User: The target is a bacterial ChrR-like cupin domain-containing protein.

Target sequence: MVRQTVVVGMGFMLAAASAHAQEAKSAEVVVAPLELKWGPAPPVFEKGASMAVVAGDPGKAAPFVVRLKLPAGYKINPHFHPTDENVTVISGTFAVAMGDKFSATGMKSLPAGGFAVLPAQMHHYAMAKTPAVVQVHAVGPFALTYVNPADDPSKRVAPAAAK

Starting minibinder: MSEEEFLKSPAGPFSVLHLQSDSQYSSLSPEQKRIYEEYRRKAKEVAAKYFRDEITGKEYLRLMYRLHKAYEKALEEEKRRERARR

Backbone model:
């Protein structure tokens, strides 16, 4: 097996048994918001989401932090992850609910400062009520599996929402 | 991981992210930064095609996998050259 993303991007940090063998300057503990490198979220997300890596690498088996920037009305259909997902609302209003069918009614709305832990394998869905930025902390490798495989935008013959 | 395995894995989309924190980027040498920026430029072009509906999400992932592999090779070659110049 080849670890292309992790090895190239983080391969420089594989010296010895500890990241501390890379000298103190290689520690990635301080980043200002404007220093974040935003790009499109992977196509497992419906079009319109942007993502930035804050710390670590979501492709590695280690803790990571990413941010997602979501336009108002952006929906994430019922899905689950292999590890606990810790979500912090950085800005805007983000709603979360547990279940196997998306329903906009009865969701828990979280304003900036809101927090949720979605345990491993828990089926949940979410929605940005306003333009929102959320931060995700988890142990990688990160993955997103839809409860209904047809909801996976990367598996569709034709794009769903962008048309 | 083969291309086929990558495309089927629910973790695959997260394994080719080229987004890095400032401290990782700042640790790259000037030439390594140029290699990374070229990779990032190409990745943005692929993303633009996907958002214009010119390619599918699967084609997006396939192209990103191949770009990332080429980036890994170019970066390793440059690191080898820099070590040889010490």
């Amino acid at each position: 097996m080849v670890r292309q993303t992790v090895v190239v991007g983080m391969g420089f940090m594989l010296a010895a048994a500890s990241a501390h063998a890379q000298e103190a300057k290689s520690a990635e503990v301080v980043v200002a918001p404007l220093e974040l490198k935003w790009g499109p979220a992977p196509p497992v997300f419906e079009k319109g989401a942007s993502m930035a890596v804050v710390a670590g690498d979501p492709g590695k088996a280690a803790p990571f932090v990413v941010r997602l920037k979501l336009p108002a009305g952006y929906k994430i259909n019922p899905h689950f992850h292999p590890t606990d997902e810790n979500v912090t609302v950085i800005s805007g209003t983000f709603a979360v609910a547990m279940g196997d069918k998306f329903s906009a009614t009865g969701m828990k709305s979280l304003p900036a400062g809101g927090f949720a832990v979605l345990p491993a394998q828990m089926h949940h869905y979410a929605m940005a009520k306003t333009p929102a930025v959320v931060q995700v902390h988890a142990v990688g490798p990160f993955a997103l599996t839809y409860v209904n495989p047809a909801d996976d935008p990367s598996k569709r013959v034709a794009p769903a929402a962008a048309k | 991981m083969s291309e086929e395995e990558f495309l089927k894995s629910p973790a695959g989309p997260f394994s080719v992210l080229h987004l890095q924190s400032d401290s990782q980027y700042s640790s790259l040498s000037p030439e390594q930064k140029r290699i990374y920026e070229e990779y990032r430029r190409k990745a943005k072009e692929v993303a633009a095609k996907y958002f214009r509906d010119e390619i599918t999400g699967k084609e997006y992932l396939r192209l990103m996998y191949r770009l990332h592999k080429a980036y890994e090779k170019a970066l390793e070659e440059e690191k080898r050259r820099e070590r040889a110049r010490r």

Model: Every structure and binding outcome discussed here is computed rather than measured.

User: What does p.Asp22Pro do in the first round?

Model: Binder Asp22, in helix 2, forms a salt bridge with target Lys37. Predicted affinity rises sharply with the substitution, and this variant becomes the template, the design that subsequent substitutions build on. The binder shifts, setting Pro22 against target Val31 and Glu35 and its Tyr25 against target Lys37. This patch probably suits a nonpolar side chain better than a charged one.

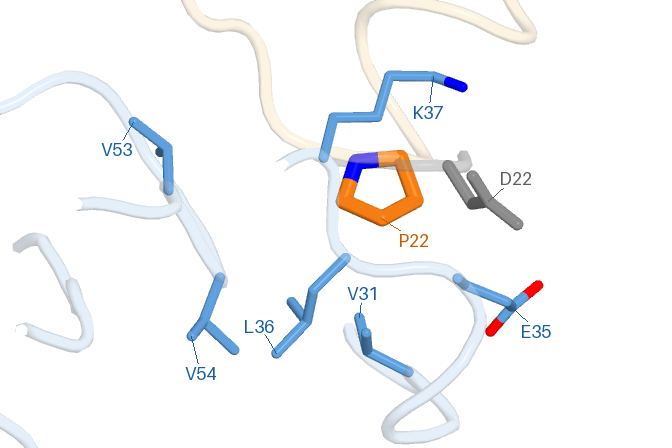
p.Asp22Pro near target Val31, Glu35 and Lys37, with the old side chain gray, the new one orange and target residues blue. The close-ups each come from a single predicted structure, whose polar contacts are dashed; a bond that most other predictions lack is treated as absent in the text.

User: What about p.His18Arg + p.Tyr50Met?

Model: The binder's loop residue His18 grazes target Pro40, while its Tyr50, in helix 3, rests against target Lys47 and makes a backbone hydrogen bond to it. The calculation strongly disfavors the pair. No reliable binding arrangement emerges, so neither substitution can be singled out.

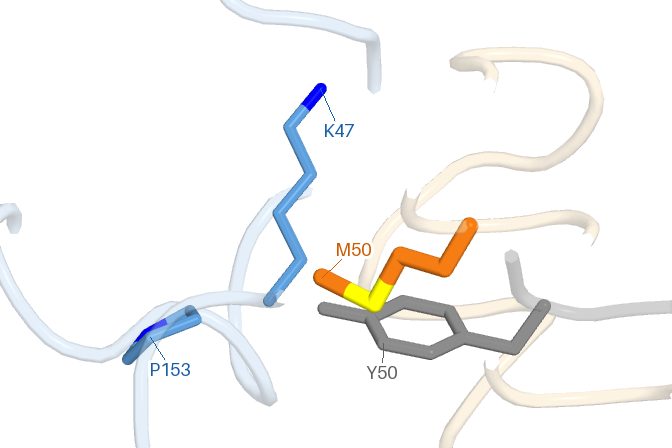
p.Tyr50Met with target Lys47 and Pro153.

User: How does p.Lys58His fare?

Model: Binder Lys58, in helix 4, touches target Lys155 and Val157 and shares backbone hydrogen bonds with target Ser154 and Arg156. Predicted affinity is about unchanged, so the template stays. Histidine preserves those bonds and the Val157 contact, which may be why it is tolerated.

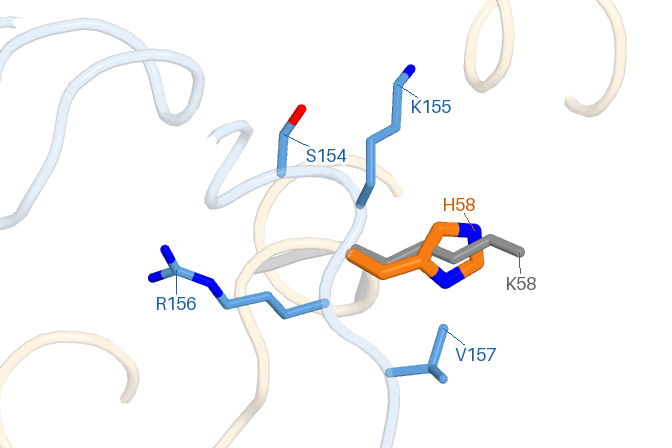
p.Lys58His beside target Ser154 through Val157.

User: And p.Gln24Leu?

Model: Binder Gln24, in helix 2, hydrogen-bonds to the backbone of target Gly56. The calculation has no real preference, and glutamine is kept. Leucine finds no lasting contact, while binder Ser21 gains one with target Ala55. The lost bond seems either dispensable or compensated.

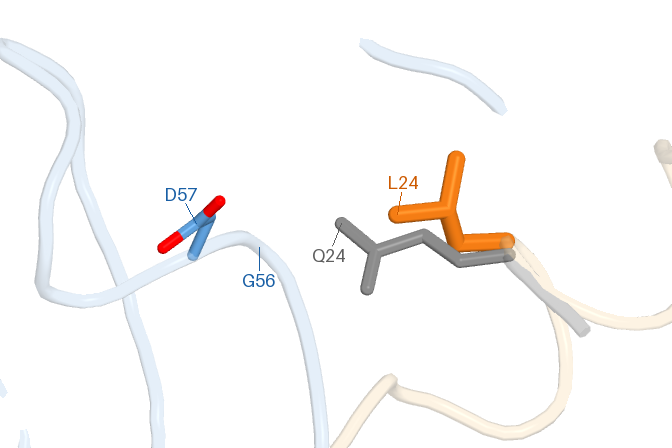
p.Gln24Leu near target Gly56 and Asp57.

User: What happens with p.Thr56Ser + p.Gly57Pro?

Model: Binder Thr56, in a loop, touches target Val157 and Ala158 and bonds to the backbone of target Arg156. Binder Gly57, starting helix 4, has only glancing contacts. Together the substitutions are expected to reduce affinity. Serine retains target Ala158 and proline meets target Ser154 and Arg156, but the hydrogen bonds from binder positions 56 and 58 disappear. That loss may be the cause, though either substitution could be responsible.

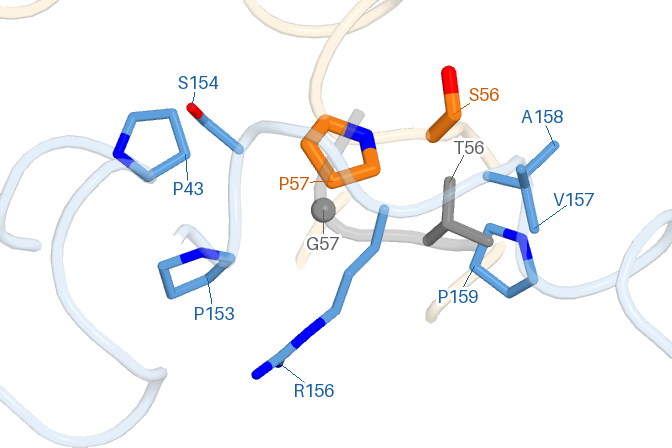
p.Thr56Ser + p.Gly57Pro with target Ser154, Arg156, Val157 and Ala158.

User: What does p.Tyr25Glu do?

Model: Binder Tyr25, in helix 2, lies against target Lys37. Predicted affinity falls. Glutamate forms a salt bridge with that lysine, but the binder shifts, and its Pro10 and Phe14 lose contact with target Leu144. A charge pair apparently cannot make up for the disturbed packing.

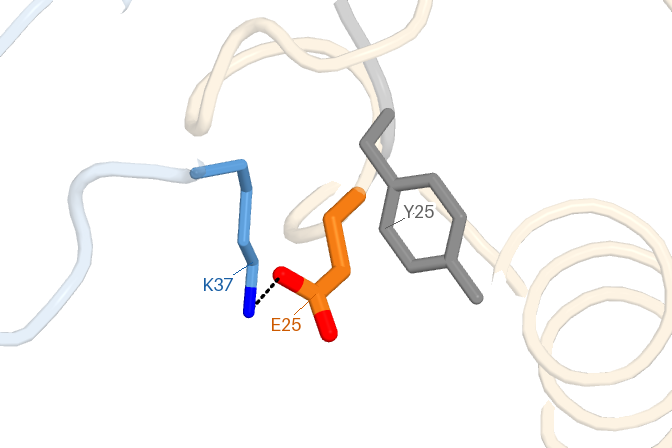
p.Tyr25Glu beside target Lys37.

User: How about p.Lys8Glu + p.Asp53Ser?

Model: Binder Lys8, in helix 1, brushes target Lys155, and binder Asp53, in a loop, forms a salt bridge with target Lys47. Expected affinity holds about level, and the pair is not adopted. Glutamate remains marginal, while serine hydrogen-bonds to Lys47, perhaps standing in for the salt bridge.

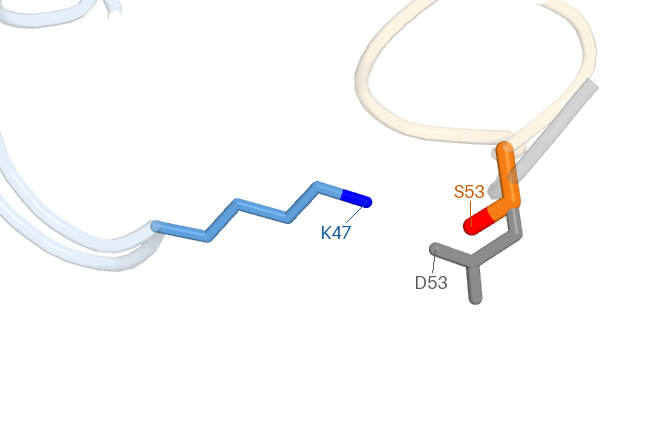
p.Asp53Ser beside target Lys47.

User: What does the round with p.Lys58Trp show?

Model: Binder Lys58 lies along target Ser154 through Val157, held by backbone bonds. Tryptophan is disfavored by the calculation. It bonds to target Ser154 and Lys155 but leaves Val157, and target Arg156 loses its bonds to binder positions 56 and 58. Since histidine is tolerated, the larger ring may be too bulky here.

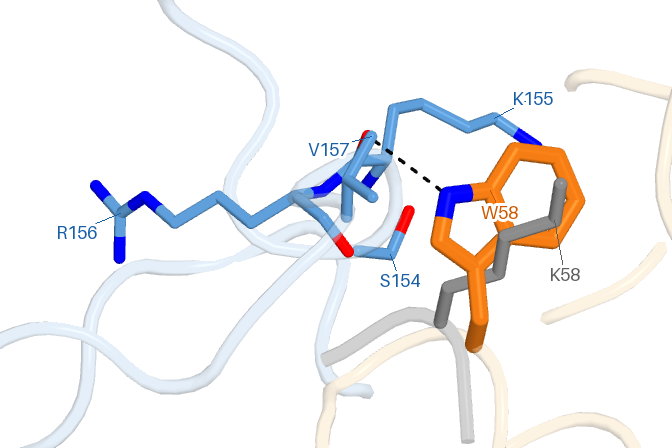
p.Lys58Trp with target Ser154 through Val157.

User: And p.Leu17Tyr?

Model: The binder's loop residue Leu17 nestles among target Pro42, Met51 and Pro58. The substitution is expected to reduce affinity. Tyrosine lies against target Gly39 and Pro40 instead, and binder Pro10 loses target Ala143 and Leu144. The longer, polar-tipped side chain probably fits leucine's nonpolar site poorly.

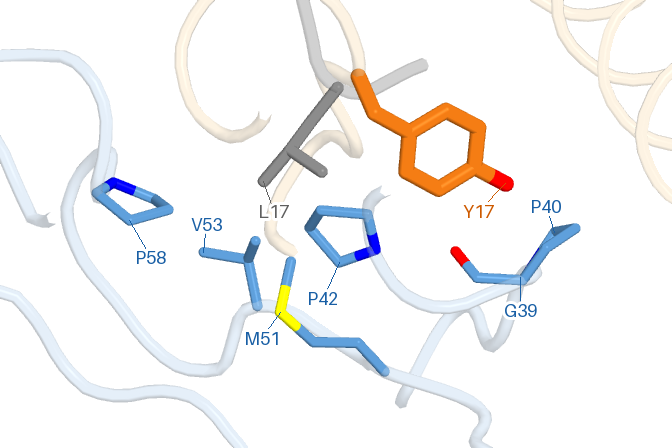
p.Leu17Tyr among target Gly39, Pro40, Pro42, Met51 and Pro58.

User: What comes of p.Lys44Glu + p.Leu63Glu?

Model: Neither binder residue, Lys44 in helix 3 or Leu63 in helix 4, touches the target consistently. Predicted affinity rises, and both substitutions enter the template. Binder Glu44 only skims target Gly39 and Pro40, and binder Glu63 has no stable contact. Elsewhere, the binder's Ala47 meets target Pro40 and its Leu61 meets target Ser154. These contacts do not clearly explain the gain or show which substitution supplies it.

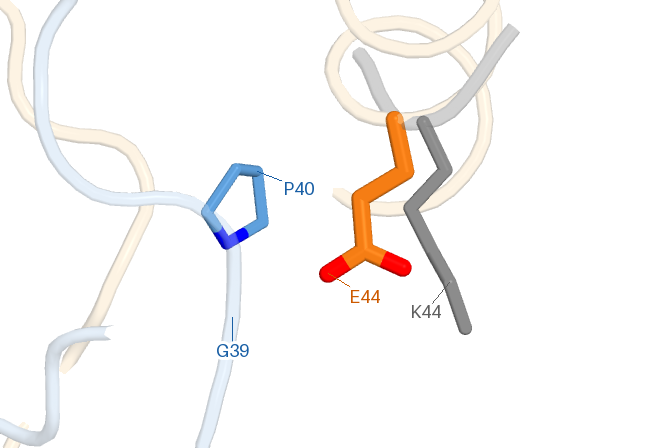
p.Lys44Glu near target Gly39 and Pro40.

User: How does p.Gln24His compare?

Model: In this template, binder Gln24 only grazes target Gly56 and Asp57. The calculation disfavors histidine, which makes no persistent contact. Other contacts rearrange, with binder Phe51 leaving target Pro40, for example. Leucine's neutral result on the earlier template suggests an indirect effect rather than a need for glutamine.

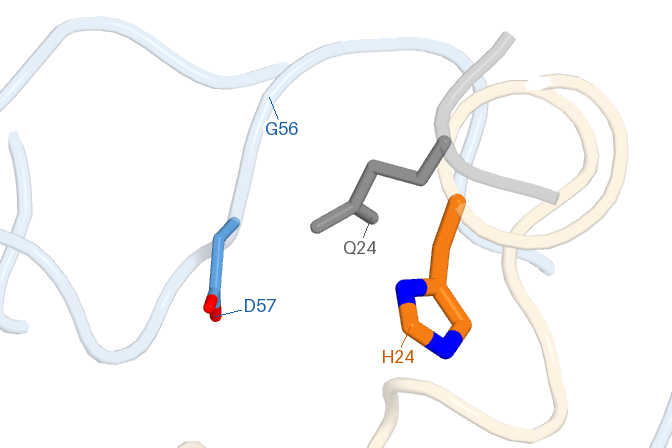
p.Gln24His near target Gly56 and Asp57.

User: What about p.Pro22Leu?

Model: Binder Pro22 sits against target Val31, Glu35 and Leu36. Leucine is expected to enhance affinity and joins the template. It keeps those contacts and adds a backbone hydrogen bond with target Val53, while binder Phe14 and His18 gain bonds to target Gly59 and Asp57, respectively. Leucine likely helps by remaining nonpolar while offering the backbone NH that proline lacks.

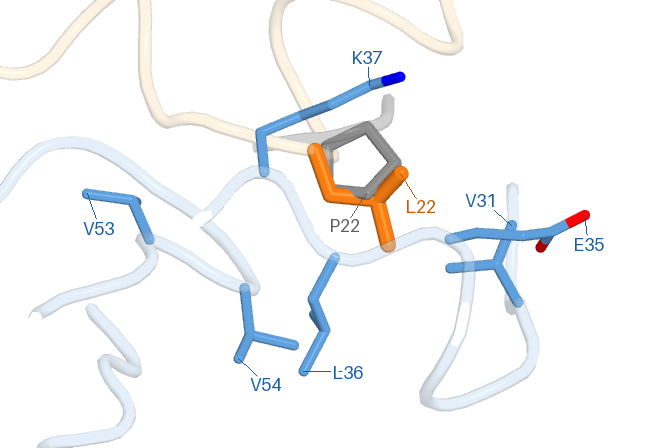
p.Pro22Leu with target Val31, Glu35, Leu36 and Val53.

User: What is the effect of p.Gln20Arg?

Model: The binder's loop residue Gln20 touches target Gly39, hydrogen-bonds to the backbones of target Pro40 and Met51, and pairs its own backbone with target Val53. Predicted affinity falls steeply. Arginine keeps the Pro40 and Met51 bonds, but binder positions 20 and 22 both lose their backbone bonds to Val53. Accommodating the longer, charged side chain may pull the backbones apart.

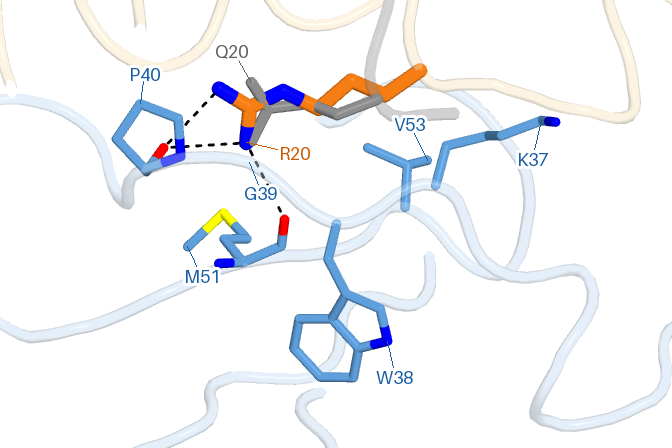
p.Gln20Arg with target Gly39, Pro40, Met51 and Val53.

User: And p.Gln20Pro + p.Leu22Pro?

Model: Binder Gln20 and Leu22 both bond to the backbone of target Val53, in a strand. This combination is heavily disfavored by the calculation. Binder Pro22 retains leucine's packing partners, but binder Pro20 merely brushes target Lys37 and Val53, and neither bond survives, plausibly because proline cannot donate one. The drop exceeds the earlier difference between proline and leucine at position 22, suggesting that position 20 contributes too.

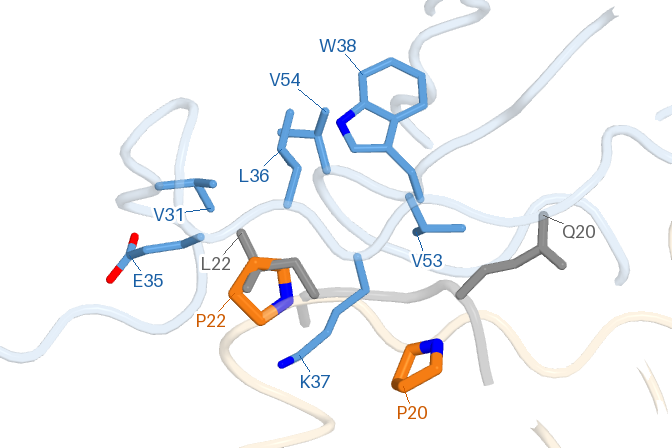
p.Gln20Pro + p.Leu22Pro near target Val31, Glu35, Leu36, Lys37 and Val53.

User: What happens with p.Phe14Ile?

Model: From a binder loop, Phe14 reaches among target Pro42, Val44, Phe45, Pro58, Phe142, Ala143 and Leu144. Isoleucine is expected to reduce affinity greatly. It misses target Phe45, Ala143 and Leu144, the binder shifts, and its neighboring Pro13 and Leu17 lose packing. The shorter, branched side chain probably cannot fill this hydrophobic pocket.

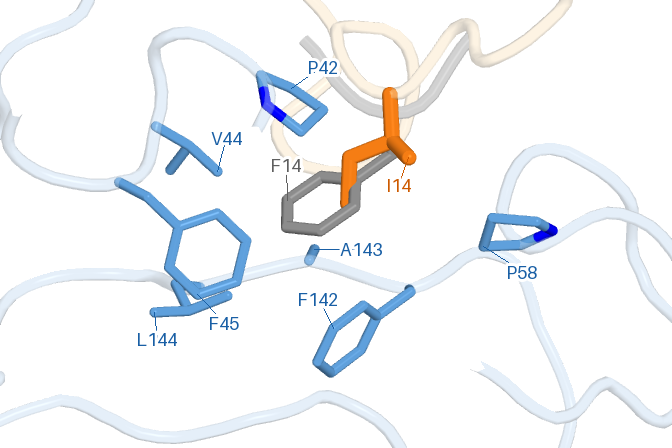
p.Phe14Ile among target Pro42, Val44, Phe45, Phe142 and Leu144.

User: How does p.Leu61Phe fare?

Model: Binder Leu61, in helix 4, rests on target Pro43. Predicted affinity falls with phenylalanine. Its ring hardly meets that proline, and binder Tyr50 loses contact with it too, suggesting that leucine's shape fits better.

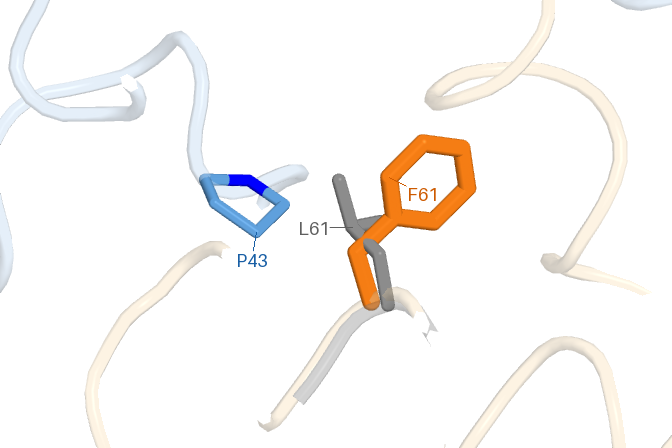
p.Leu61Phe beside target Pro43.

User: And p.Ile55Lys?

Model: The binder's loop residue Ile55 has no regular contact with the target. The calculation strongly disfavors the substitution. Lysine has no such contact either, so the interface offers no explanation. Isoleucine may support the binder's own fold between helices 3 and 4.

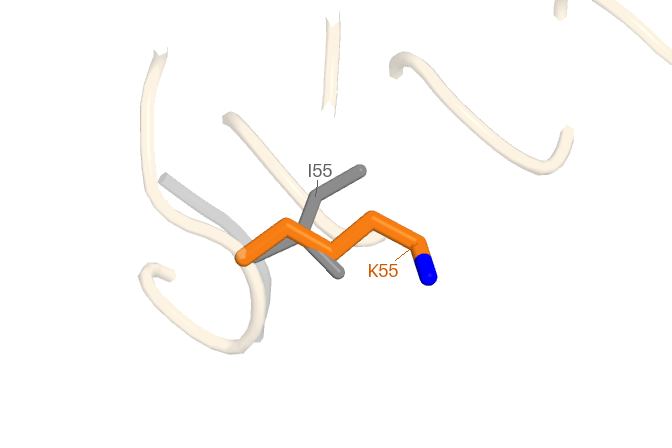
p.Ile55Lys, with no target residue near enough to draw.

User: Which design ranks highest overall?

Model: It carries p.Asp22Leu + p.Lys44Glu + p.Leu63Glu relative to the start. Its interface is modelled with confidence, and its predicted affinity is far higher than the starting design's.

Sequence: MSEEEFLKSPAGPFSVLHLQSLSQYSSLSPEQKRIYEEYRRKAEEVAAKYFRDEITGKEYLREMYRLHKAYEKALEEEKRRERARR

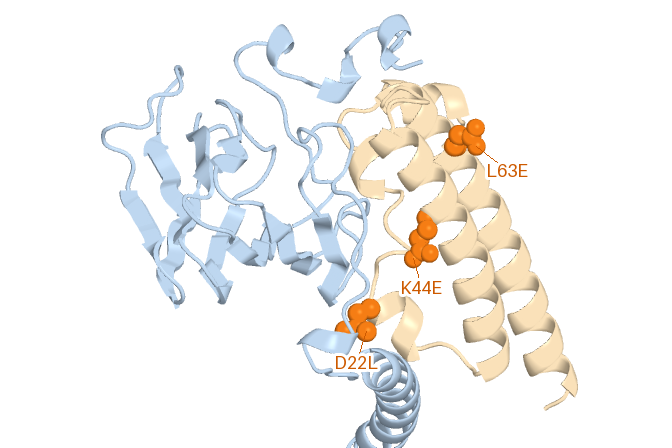
The whole complex, with the target pale blue, the binder pale orange and side chains that differ from the start as orange spheres.

User: What does this target want from a binder?

Model: The predictions favor an interface centered on binder positions 14 to 22. They prefer aromatic Phe14 in the hydrophobic pocket, aliphatic Leu17 against target Pro42 and Val53, and Gln20 bonding to the target backbone. Position 22 does best with a nonpolar residue such as leucine that also permits backbone pairing with target Val53.

Around this center, the favored design places binder Tyr25 against target Lys37, binder Tyr50, Tyr60 and Leu61 against target Pro43, and a polar residue at binder position 53 near target Lys47. Binder Glu44 and Glu63 are favored as a pair, for unclear reasons.

The calculations argue against the larger aromatics tried at binder positions 17, 58 and 61, isoleucine at 14, histidine at 24, and substitutions that break the backbone pairing. They also disfavor trading packing for a salt bridge to target Lys37, or replacing binder Ile55 with lysine, even though it makes no steady contact with the target.